Biochemist: How does the starting nanobody sit on its target, the bacterial enamine deaminase RidA?

Target: MFYKLKSYFFCNLHFFEESDKVKRINLSSEYEKSRSYSSAVVSEGGRTIWLAGHFATEETTGKSLIGDFDGQVRSVFHKLSVTLAQVDASLSDIVSMTCFITDVTNNIRFVEIRKEFFQNDKFPASALVTVSALNRPEMLIEIQAVAVSKS

Starting design: EVQLVESGGGLVQPGGSLRLSCAASGFTFRRYAMGWFRQAPGQEREFVAWIFARDDISYYSDSAKGRFTISRDNAKNTVYLQMNSLKPEDTGVYFCAKDSLGAGGGREERSWGQGTQVTVSS

The predicted pose of the binder on its target:
Amino acid sequence: MFYKLKSYFFCNLHFFEESDKVKRINLSSEYEKSRSYSSAVVSEGGRTIWLAGHFATEETTGKSLIGDFDGQVRSVFHKLSVTLAQVDASLSDIVSMTCFITDVTNNIRFVEIRKEFFQNDKFPASALVTVSALNRPEMLIEIQAVAVSKS
Amino acid sequence: EVQLVESGGGLVQPGGSLRLSCAASGFTFRRYAMGWFRQAPGQEREFVAWIFARDDISYYSDSAKGRFTISRDNAKNTVYLQMNSLKPEDTGVYFCAKDSLGAGGGREERSWGQGTQVTVSS
């Protein structure tokens, strides 16, 4: 059953062409925004994209990123962006991530670099976890994420 | 087959400007991050600028920040580098680059153009 609102007191109502709209709400405090995450991200509609853990130990130039935490972080976000683009999605579609690092002293650097990849203070839900090792000894960071995008 | 064709290089005086273009074919352009790198004689290739496929995010080397702007036109399958306030140390061959898909390890394969020469001298 169609519902139409017509009056001088309301905007004209346009019928939606598609039902692929994604509704998203970021629940975050100013403190959480300063640390590049949200307490929660609520999403409705769209499709869910389950991302494998991404890591990077070489730049796109072939230069080694061994010992280079900042370089590894930025390269992981590059790789996530390319993976998401294969399915017509972007980093802004990430709703949740788990970030594994091997040195707790990199906590602040990670948080600062992550701000470069999310616009308008719309950050994903996040856990930042320090582990004793990752799958290879040269890995300083690995990120596993979930995104939600339009169909 | 992936093809990247750079153009727009040339000889320019210090303080001048150039706009580089890279025409891309052989892949779905809108799905890949694209970048510019440069190489001076006797030096390794160095990063200049990077632009993501869909995130409207761009990155610059310290030497490029504030002077260079990377952009892309997905309708024309083209990536651009606007270079302003050029200095002699910007002289080199400028290469367009296409990133590769991959979550993890192994050497990432990259596609490069043939390069375009930029010379900044009086």
């Amino acid at each position: 059953m169609f519902y139409k609102l017509k009056s001088y007191f309301f905007c004209n109502l346009h019928f939606f062409e598609e039902s692929d709209k994604v509704k998203r709400i970021n629940l975050s405090s100013e403190y959480e925004k300063s640390r590049s995450y949200s307490s929660a991200v609520v999403s409705e509609g769209g499709r869910t994209i389950w991302l494998a853990g991404h890591f990077a130990t070489e730049e796109t130039t072939g230069k080694s990123l061994i010992g280079d935490f900042d370089g590894q972080v930025r390269s992981v976000f590059h790789k996530l962006s390319v993976t998401l683009a294969q399915v017509d999605a972007s980093l802004s579609d990430i709703v949740s991530m788990t970030c594994f690092i091997t040195d707790v002293t990199n906590n602040i650097r990670f948080v600062e670099i992550r701000k470069e990849f999310f616009q308008n203070d719309k950050f994903p839900a996040s856990a930042l976890v320090t582990v004793s090792a990752l799958n290879r000894p040269e890995m300083l960071i690995e990120i596993q994420a979930v995104a939600v995008s339009k169909s | 087959e992936v093809q990247l064709v750079e153009s727009g290089g040339g000889l320019v005086q210090p303080g001048g400007s150039l706009r580089l273009s890279c025409a891309a074919s052989g892949f779905t352009f809108r799905r890949y991050a694209m970048g510019w790198f440069r190489q001076a004689p006797g030096q390794e290739r160095e990063f200049v600028a990077w632009i993501f496929a869909r995130d409207d995010i761009s990155y610059y080397s310290d030497s490029a920040k504030g002077r260079f702007t990377i952009s892309r036109d997905n309708a024309k399958n083209t990536v651009y580098l606007q270079m302003n306030s050029l200095k002699p140390e910007d002289t080199g061959v400028y290469f367009c680059a296409k990133d590769s898909l991959g979550a993890g390890g192994g050497r990432e394969e990259r596609s490069w153009g043939q390069g375009t020469q930029v010379t900044v001298s009086s």

Structural biologist: The structures and binding effects are all predictions from modelled interfaces, not measurements. Numbering is sequential along each chain, not by antibody convention. The binder's CDR2 lies against the target helix bearing H78 and S81, reaching target S90 and F117. CDR1 meets target Q86 and D88, while CDR3 spans the same helix and the target loop around T60.

Biochemist: Rate I57→L, Y59→F, S100→I and R110→E together: helps, hurts, or neutral?

Structural biologist: Binder I57 rests on target F117 and Y59 on target H78; S100 grazes target V82, and R110 hydrogen-bonds to the target backbone at E59 and T60. The step is predicted to hurt, so the start remains the working design. No reliable pose emerges to show why.

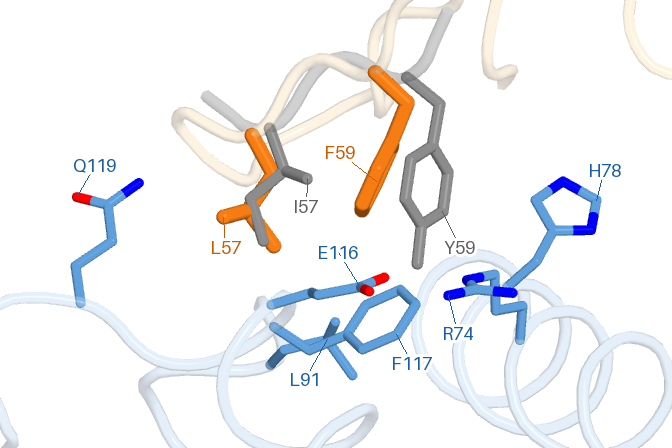
I57→L and Y59→F near target H78 and F117, with old side chains gray, new ones orange and target residues blue. Here and below, any dashes link polar atoms that lie close in one sampled model; the discussion ignores those that don't recur across predictions.

Biochemist: In what direction, if any, would F52→L, L101→S, G104→A and E108→R move binding?

Structural biologist: F52 nestles among target F77, H78, S81, L91 and F117, and L101 covers target V82, T83 and Q86. G104's backbone bonds to target K79; E108 has no lasting contact. Predicted binding moves upward, and this becomes the working design. L52 keeps target H78, S81 and F117, S101 keeps target Q86, and A104 loses the backbone bond. R108 lies against target K79 despite their like charges. Its long side chain may add useful packing, but no edit can be credited alone.

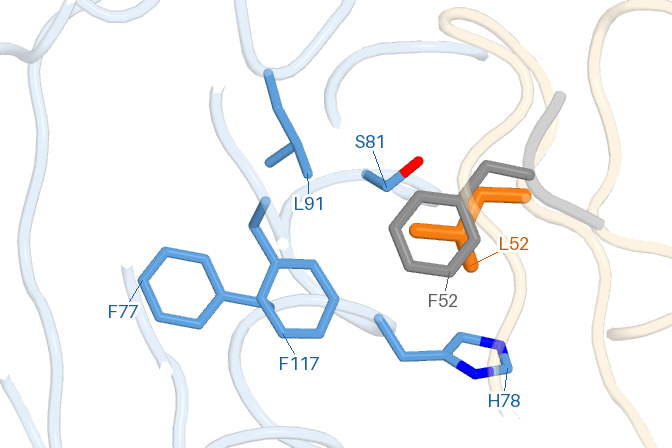
F52→L among target F77, H78, S81, L91 and F117.

Biochemist: Do S100→D, R107→P and R110→A do anything to binding?

Structural biologist: S100 brushes target V82, and R107 brushes target E59, whose backbone accepts a hydrogen bond from binder R110. Yes, they strengthen predicted binding and are carried forward. D100 and P107 make no steady contact, while A110 touches target T60. Binder R108 gains a hydrogen bond to target S75, and framework R45 and W112 meet target T61. Perhaps a reshaped CDR3 seats these neighbours better.

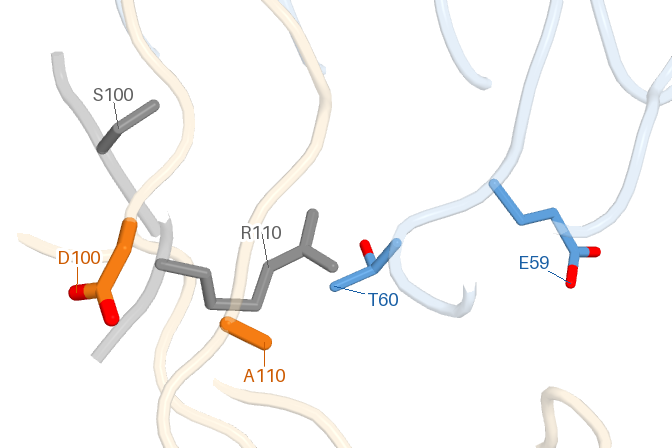
R110→A and S100→D, with target E59 and T60.

Biochemist: Would R30→S, D55→N, I57→S and R108→E be a step backward or forward?

Structural biologist: R30 is now free of the target. D55 hydrogen-bonds to target S90, L91, S92 and Q119, and I57 touches target F117 and Q119. R108 lies along target E59 and K79, bonding to target T60, S75 and H78. Backward: predicted binding worsens greatly, and the edits are dropped. Reversing the charge at 108 or neutralizing 55 could disturb those bonds, but without a trustworthy pose that is conjecture.

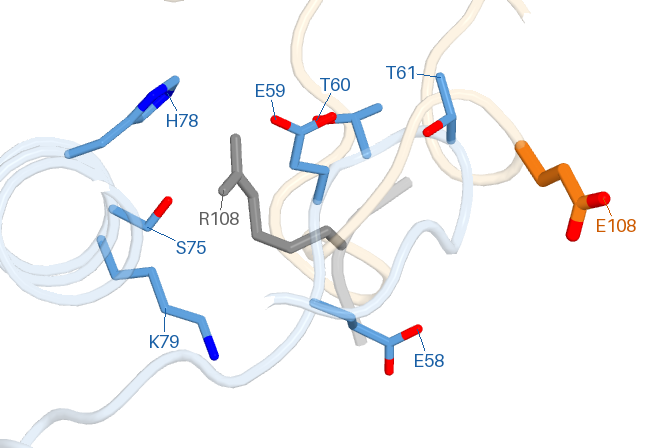
R108→E laid onto the earlier pose, near target T60, S75, H78 and K79.

Biochemist: Does A104→G give the target a stronger partner than the working design?

Structural biologist: A104 now touches target H54 and bonds through its backbone to target K79. The prediction is an equivalent partner, so alanine stays. Glycine's backbone bonds to target T83 instead, apparently an even trade.

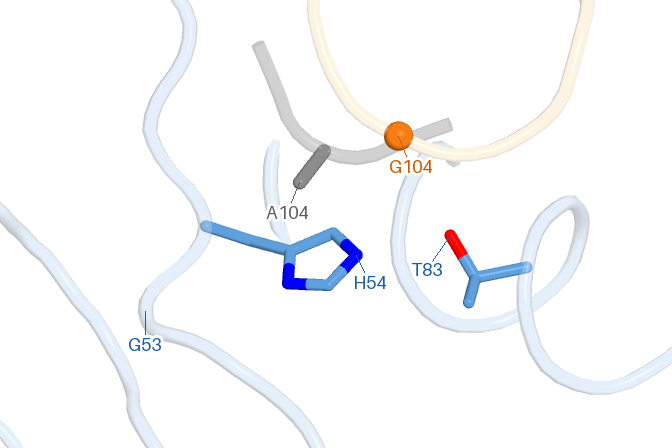
A104→G with target G53, H54 and T83.

Biochemist: How would you rate R54→S, D55→L and G102→D?

Structural biologist: Binder R54 lies across target A85 and D88 through S90, bonding to the backbone there. D55 bonds to target S90 through S92 and Q119, and G102 skims target V82. The step hurts predicted binding and is set aside. S54 only grazes target S90, as D102 does target Q86. L55 keeps the backbone bond to target Q119, but its side chain cannot hydrogen-bond to the serines it touches, a plausible cost.

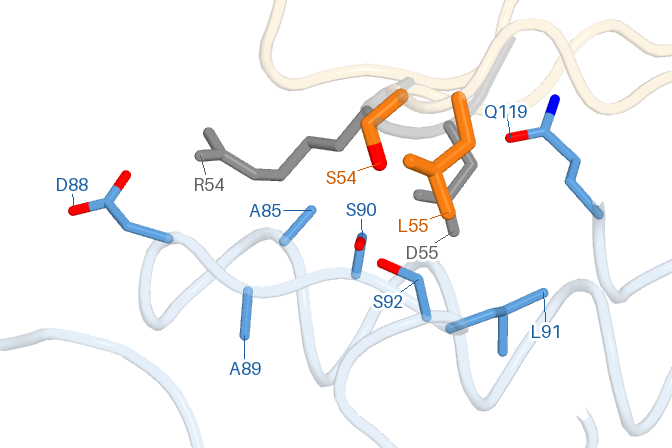
D55→L and R54→S beside target D88, S90, S92 and Q119.

Biochemist: Which way, if any, would W50→Y, Y59→R, A103→L and R108→Y move binding?

Structural biologist: W50, Y59 and R108 all contact target H78. Y59 also touches target R74 and F117, R108 bonds to target T60 and S75, and A103 grazes target K79. Sharply downward, by prediction, so none is kept. Y50 still meets target H78, but R59 turns to a salt bridge with target E59, and Y108 lies on the target loop around T60. L103 skims the helix. Thinner coverage of target H78 may outweigh the new contacts.

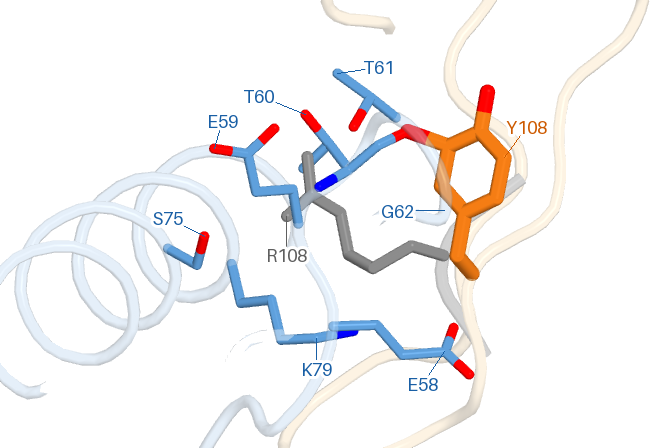
R108→Y with target E58 through G62, S75 and K79.

Biochemist: Do R31→K, R54→H, I57→R and G105→L change binding at all?

Structural biologist: R31 forms a salt bridge with target D88, beside the stretch that binder R54 covers. I57 rests on target F117 and Q119, and G105 brushes target F55 and K79. Yes, they greatly weaken predicted binding and are discarded. The pose is uncertain, though a charge beside the hydrophobic ring of target F117 is one possible problem.

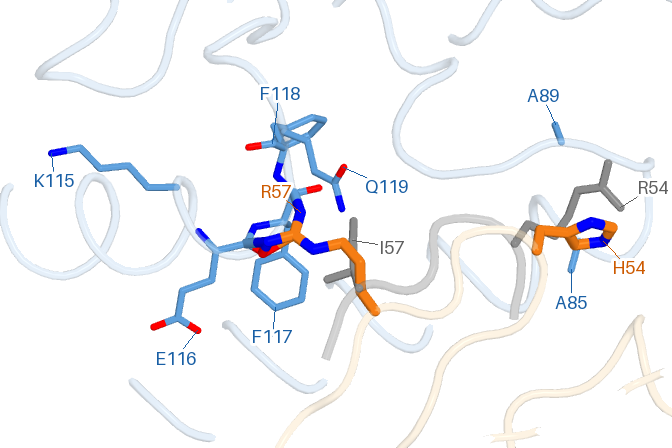
R54→H and I57→R with target A85, A89, F117 and Q119.

Biochemist: Would L52→K, D56→S and I57→L set the binder back or advance it?

Structural biologist: L52 sits against target H78, S81 and F117. I57 shares that phenylalanine, and D56 just reaches target Q119. Predicted binding falls a long way back, so the working design stands. There is no dependable pose, but burying a lysine's charge at 52 would probably be costly.

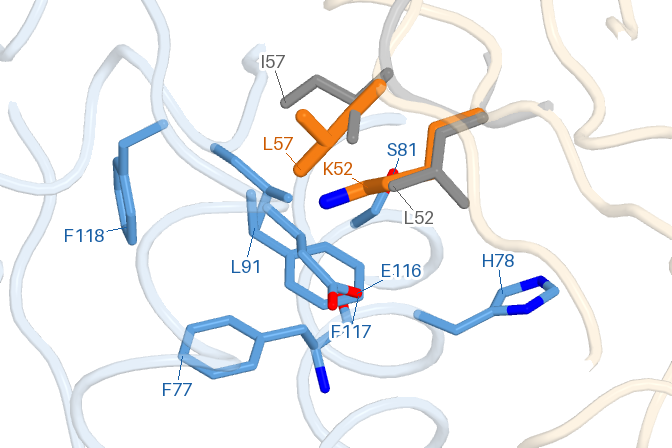
L52→K and I57→L laid onto the earlier pose, near target H78, S81 and F117.

Biochemist: Would A33→H, I57→W and E109→T make a stronger partner?

Structural biologist: A33 touches target H78, I57 touches target F117 and Q119, and E109 grazes target T60. No, a weaker one is predicted, and it isn't kept. H33 adds hydrogen bonds to target S81 and V82, W57 spreads over target E116 through Q119, and T109 changes little. However, L52 loses target H78 and R54 loses target A85, suggesting that the bigger rings displace their neighbours.

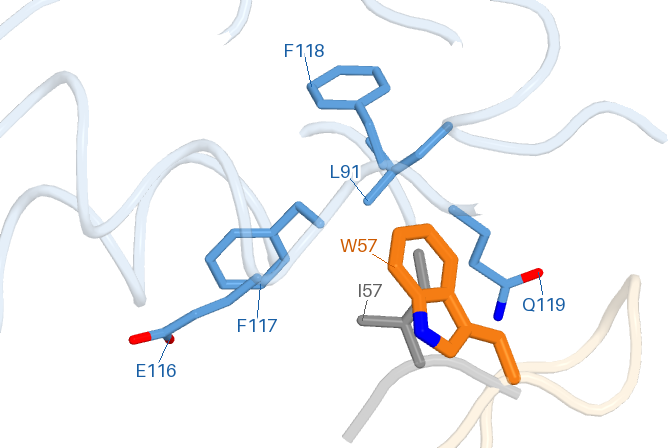
I57→W beside target L91 and E116 through Q119.

Biochemist: Rate A103→G: helps, hurts, or neutral?

Structural biologist: A103 makes only glancing contact with target K79. The edit helps predicted binding and joins the working design. G103 merely brushes target K79 and T83, so its own contacts don't explain the gain. Elsewhere, binder D99 settles against target H78 while A110 leaves target T60. Glycine's flexibility may let CDR3 fit the helix better.

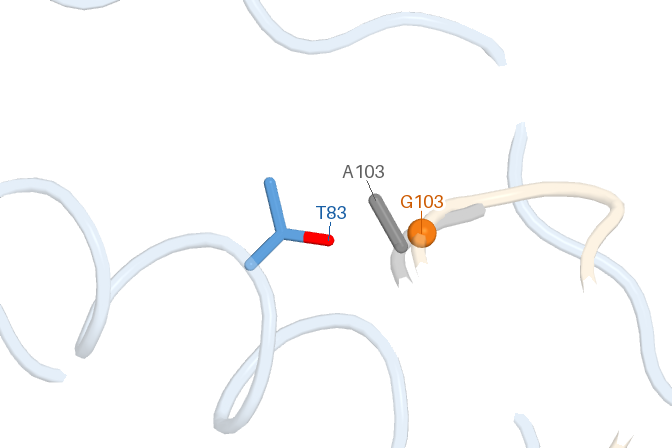
A103→G near target T83.

Biochemist: In what direction, if any, would E109→Y move binding?

Structural biologist: E109 hardly reaches target T60. Predicted binding stays put, and glutamate is retained. Tyrosine makes the same slight contact, so this side chain probably matters little. A new backbone bond between binder A104 and target F55 brings no evident benefit.

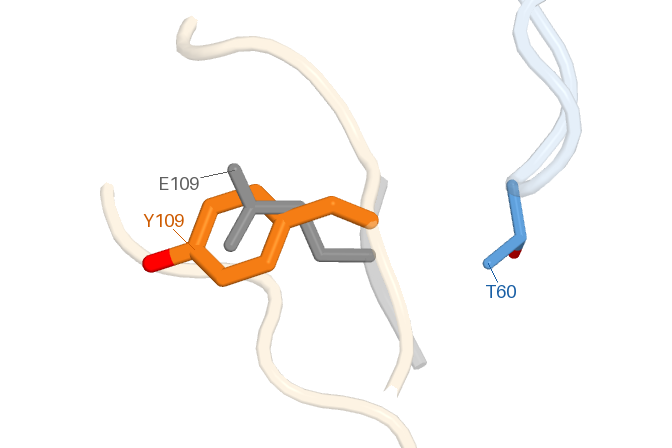
E109→Y near target T60.

Biochemist: Does A33→N do anything to binding?

Structural biologist: A33 now lightly touches target H78. Yes, it weakens predicted binding severely, so alanine stays. N33 hydrogen-bonds to target S81, but L52 loses target F117 and Y59 loses its bond to target H78. As with histidine here, a larger polar residue seems to gain bonds at the expense of CDR2's fit.

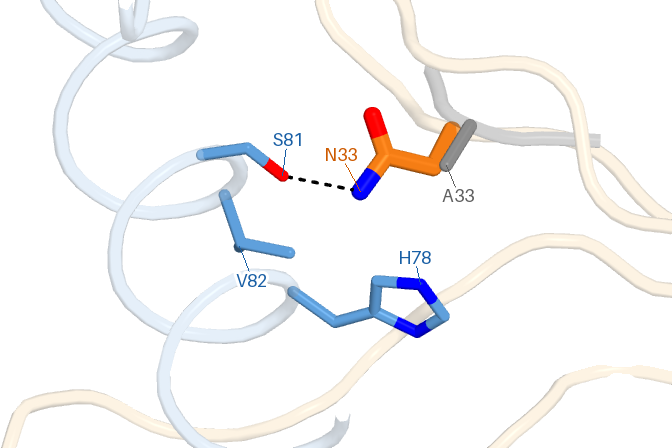
A33→N beside target H78, S81 and V82.

Biochemist: Would S58→N, S101→I, A104→Y and G105→W be a step backward or forward?

Structural biologist: S58 has no stable contact, and S101 skims target V82. A104 meets target H54 and K79, while G105 grazes target F55 and K79. A large step backward is predicted, and the edits are left behind. No convincing pose results; the aromatic rings may crowd a turn built from small residues.

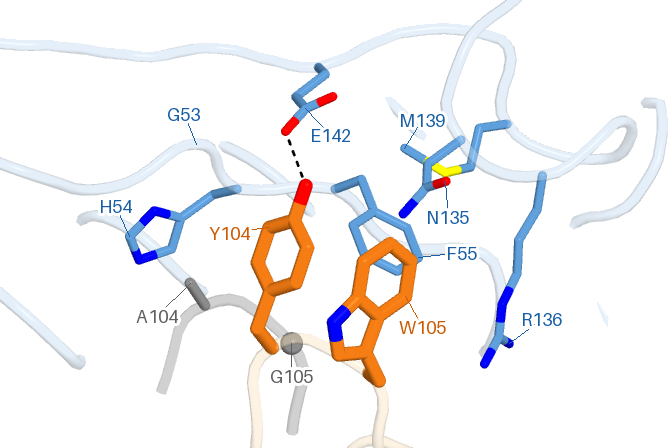
A104→Y and G105→W with target H54, F55, R136 and M139.

Biochemist: Does R54→G give the target a stronger partner?

Structural biologist: Binder R54 stretches over target A85, D88, A89 and S90. No, an equivalent one is expected, so arginine remains. Glycine keeps only a faint touch on target S90, while I57 picks up target L91. Arginine's packing looks dispensable, which makes D55→L the likelier culprit in the earlier step that changed both positions.

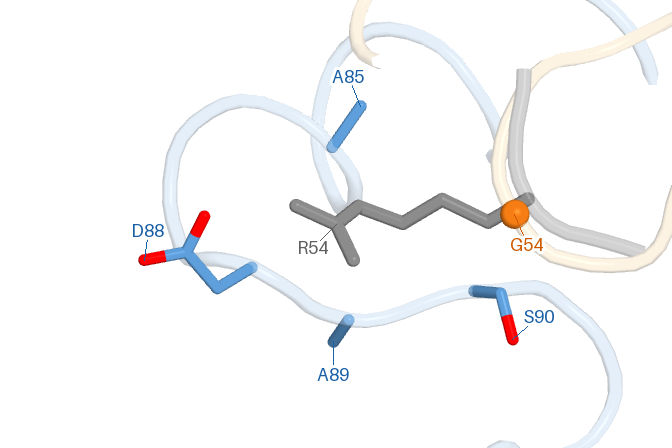
R54→G with target A85, D88, A89 and S90.

Biochemist: Does L52→Q help, hurt, or do neither?

Structural biologist: L52 still fits against target H78, S81 and F117. The edit hurts predicted binding, so leucine is kept. Q52 hydrogen-bonds to target S81 and the backbone of target H78, but leaves target F117. The pose shifts: CDR1 gains contacts with target Q86 and D88, while W50 loses target H78, and F37 and R45 lose target T61. With the lysine step, this suggests the site prefers a hydrophobic residue.

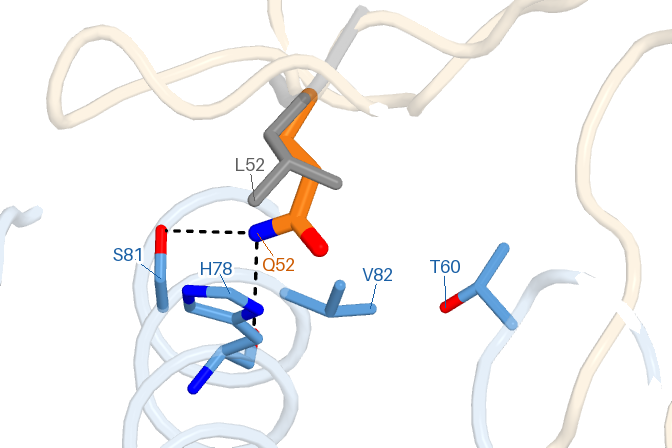
L52→Q near target H78, S81 and V82, with the old binder laid onto the new pose.

Biochemist: Which design comes out best overall?

Structural biologist: The one carrying F52→L, S100→D, L101→S, A103→G, G104→A, R107→P, E108→R and R110→A. It is predicted to bind far better than the start, with moderate confidence in the modelled interface.

Final design: EVQLVESGGGLVQPGGSLRLSCAASGFTFRRYAMGWFRQAPGQEREFVAWILARDDISYYSDSAKGRFTISRDNAKNTVYLQMNSLKPEDTGVYFCAKDDSGGAGGPREASWGQGTQVTVSS

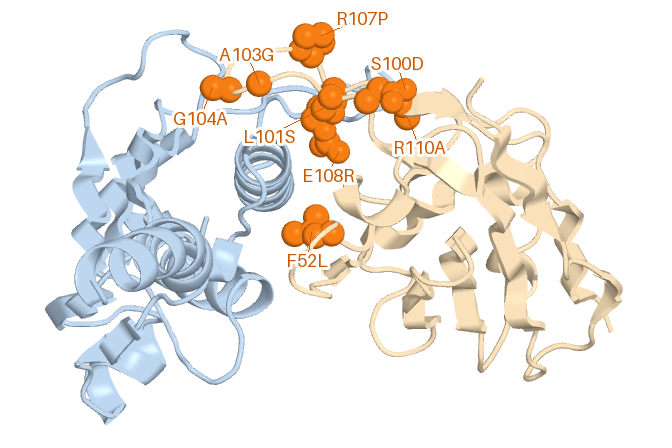
The whole final complex, with the target pale blue, the binder pale orange and side chains that differ from the start as orange spheres.

Biochemist: So what does this target want from a binder?

Structural biologist: The predictions favor surrounding target H78 with binder aromatics W50 and Y59, hydrophobic L52, and polar D99 and R108. They favor nonpolar side chains at 52 and 57 against target F117, a hydrogen-bond acceptor like D55 facing target S90 through S92, and a long donor like R108 reaching target T60 and S75. Of these positions, only 52 was edited alone, so the other preferences are less certain. At the edges, framework F37, R45 and W112 cover target T61, and binder R31 pairs with target D88.

They also favor small residues at binder positions 33 and 103 through 105, while 54 and 109 each tolerate a very different side chain. They disfavor polarity or charge at 52, extra bulk at 33, and new hydrogen bonds that cost the packing around target H78 and F117.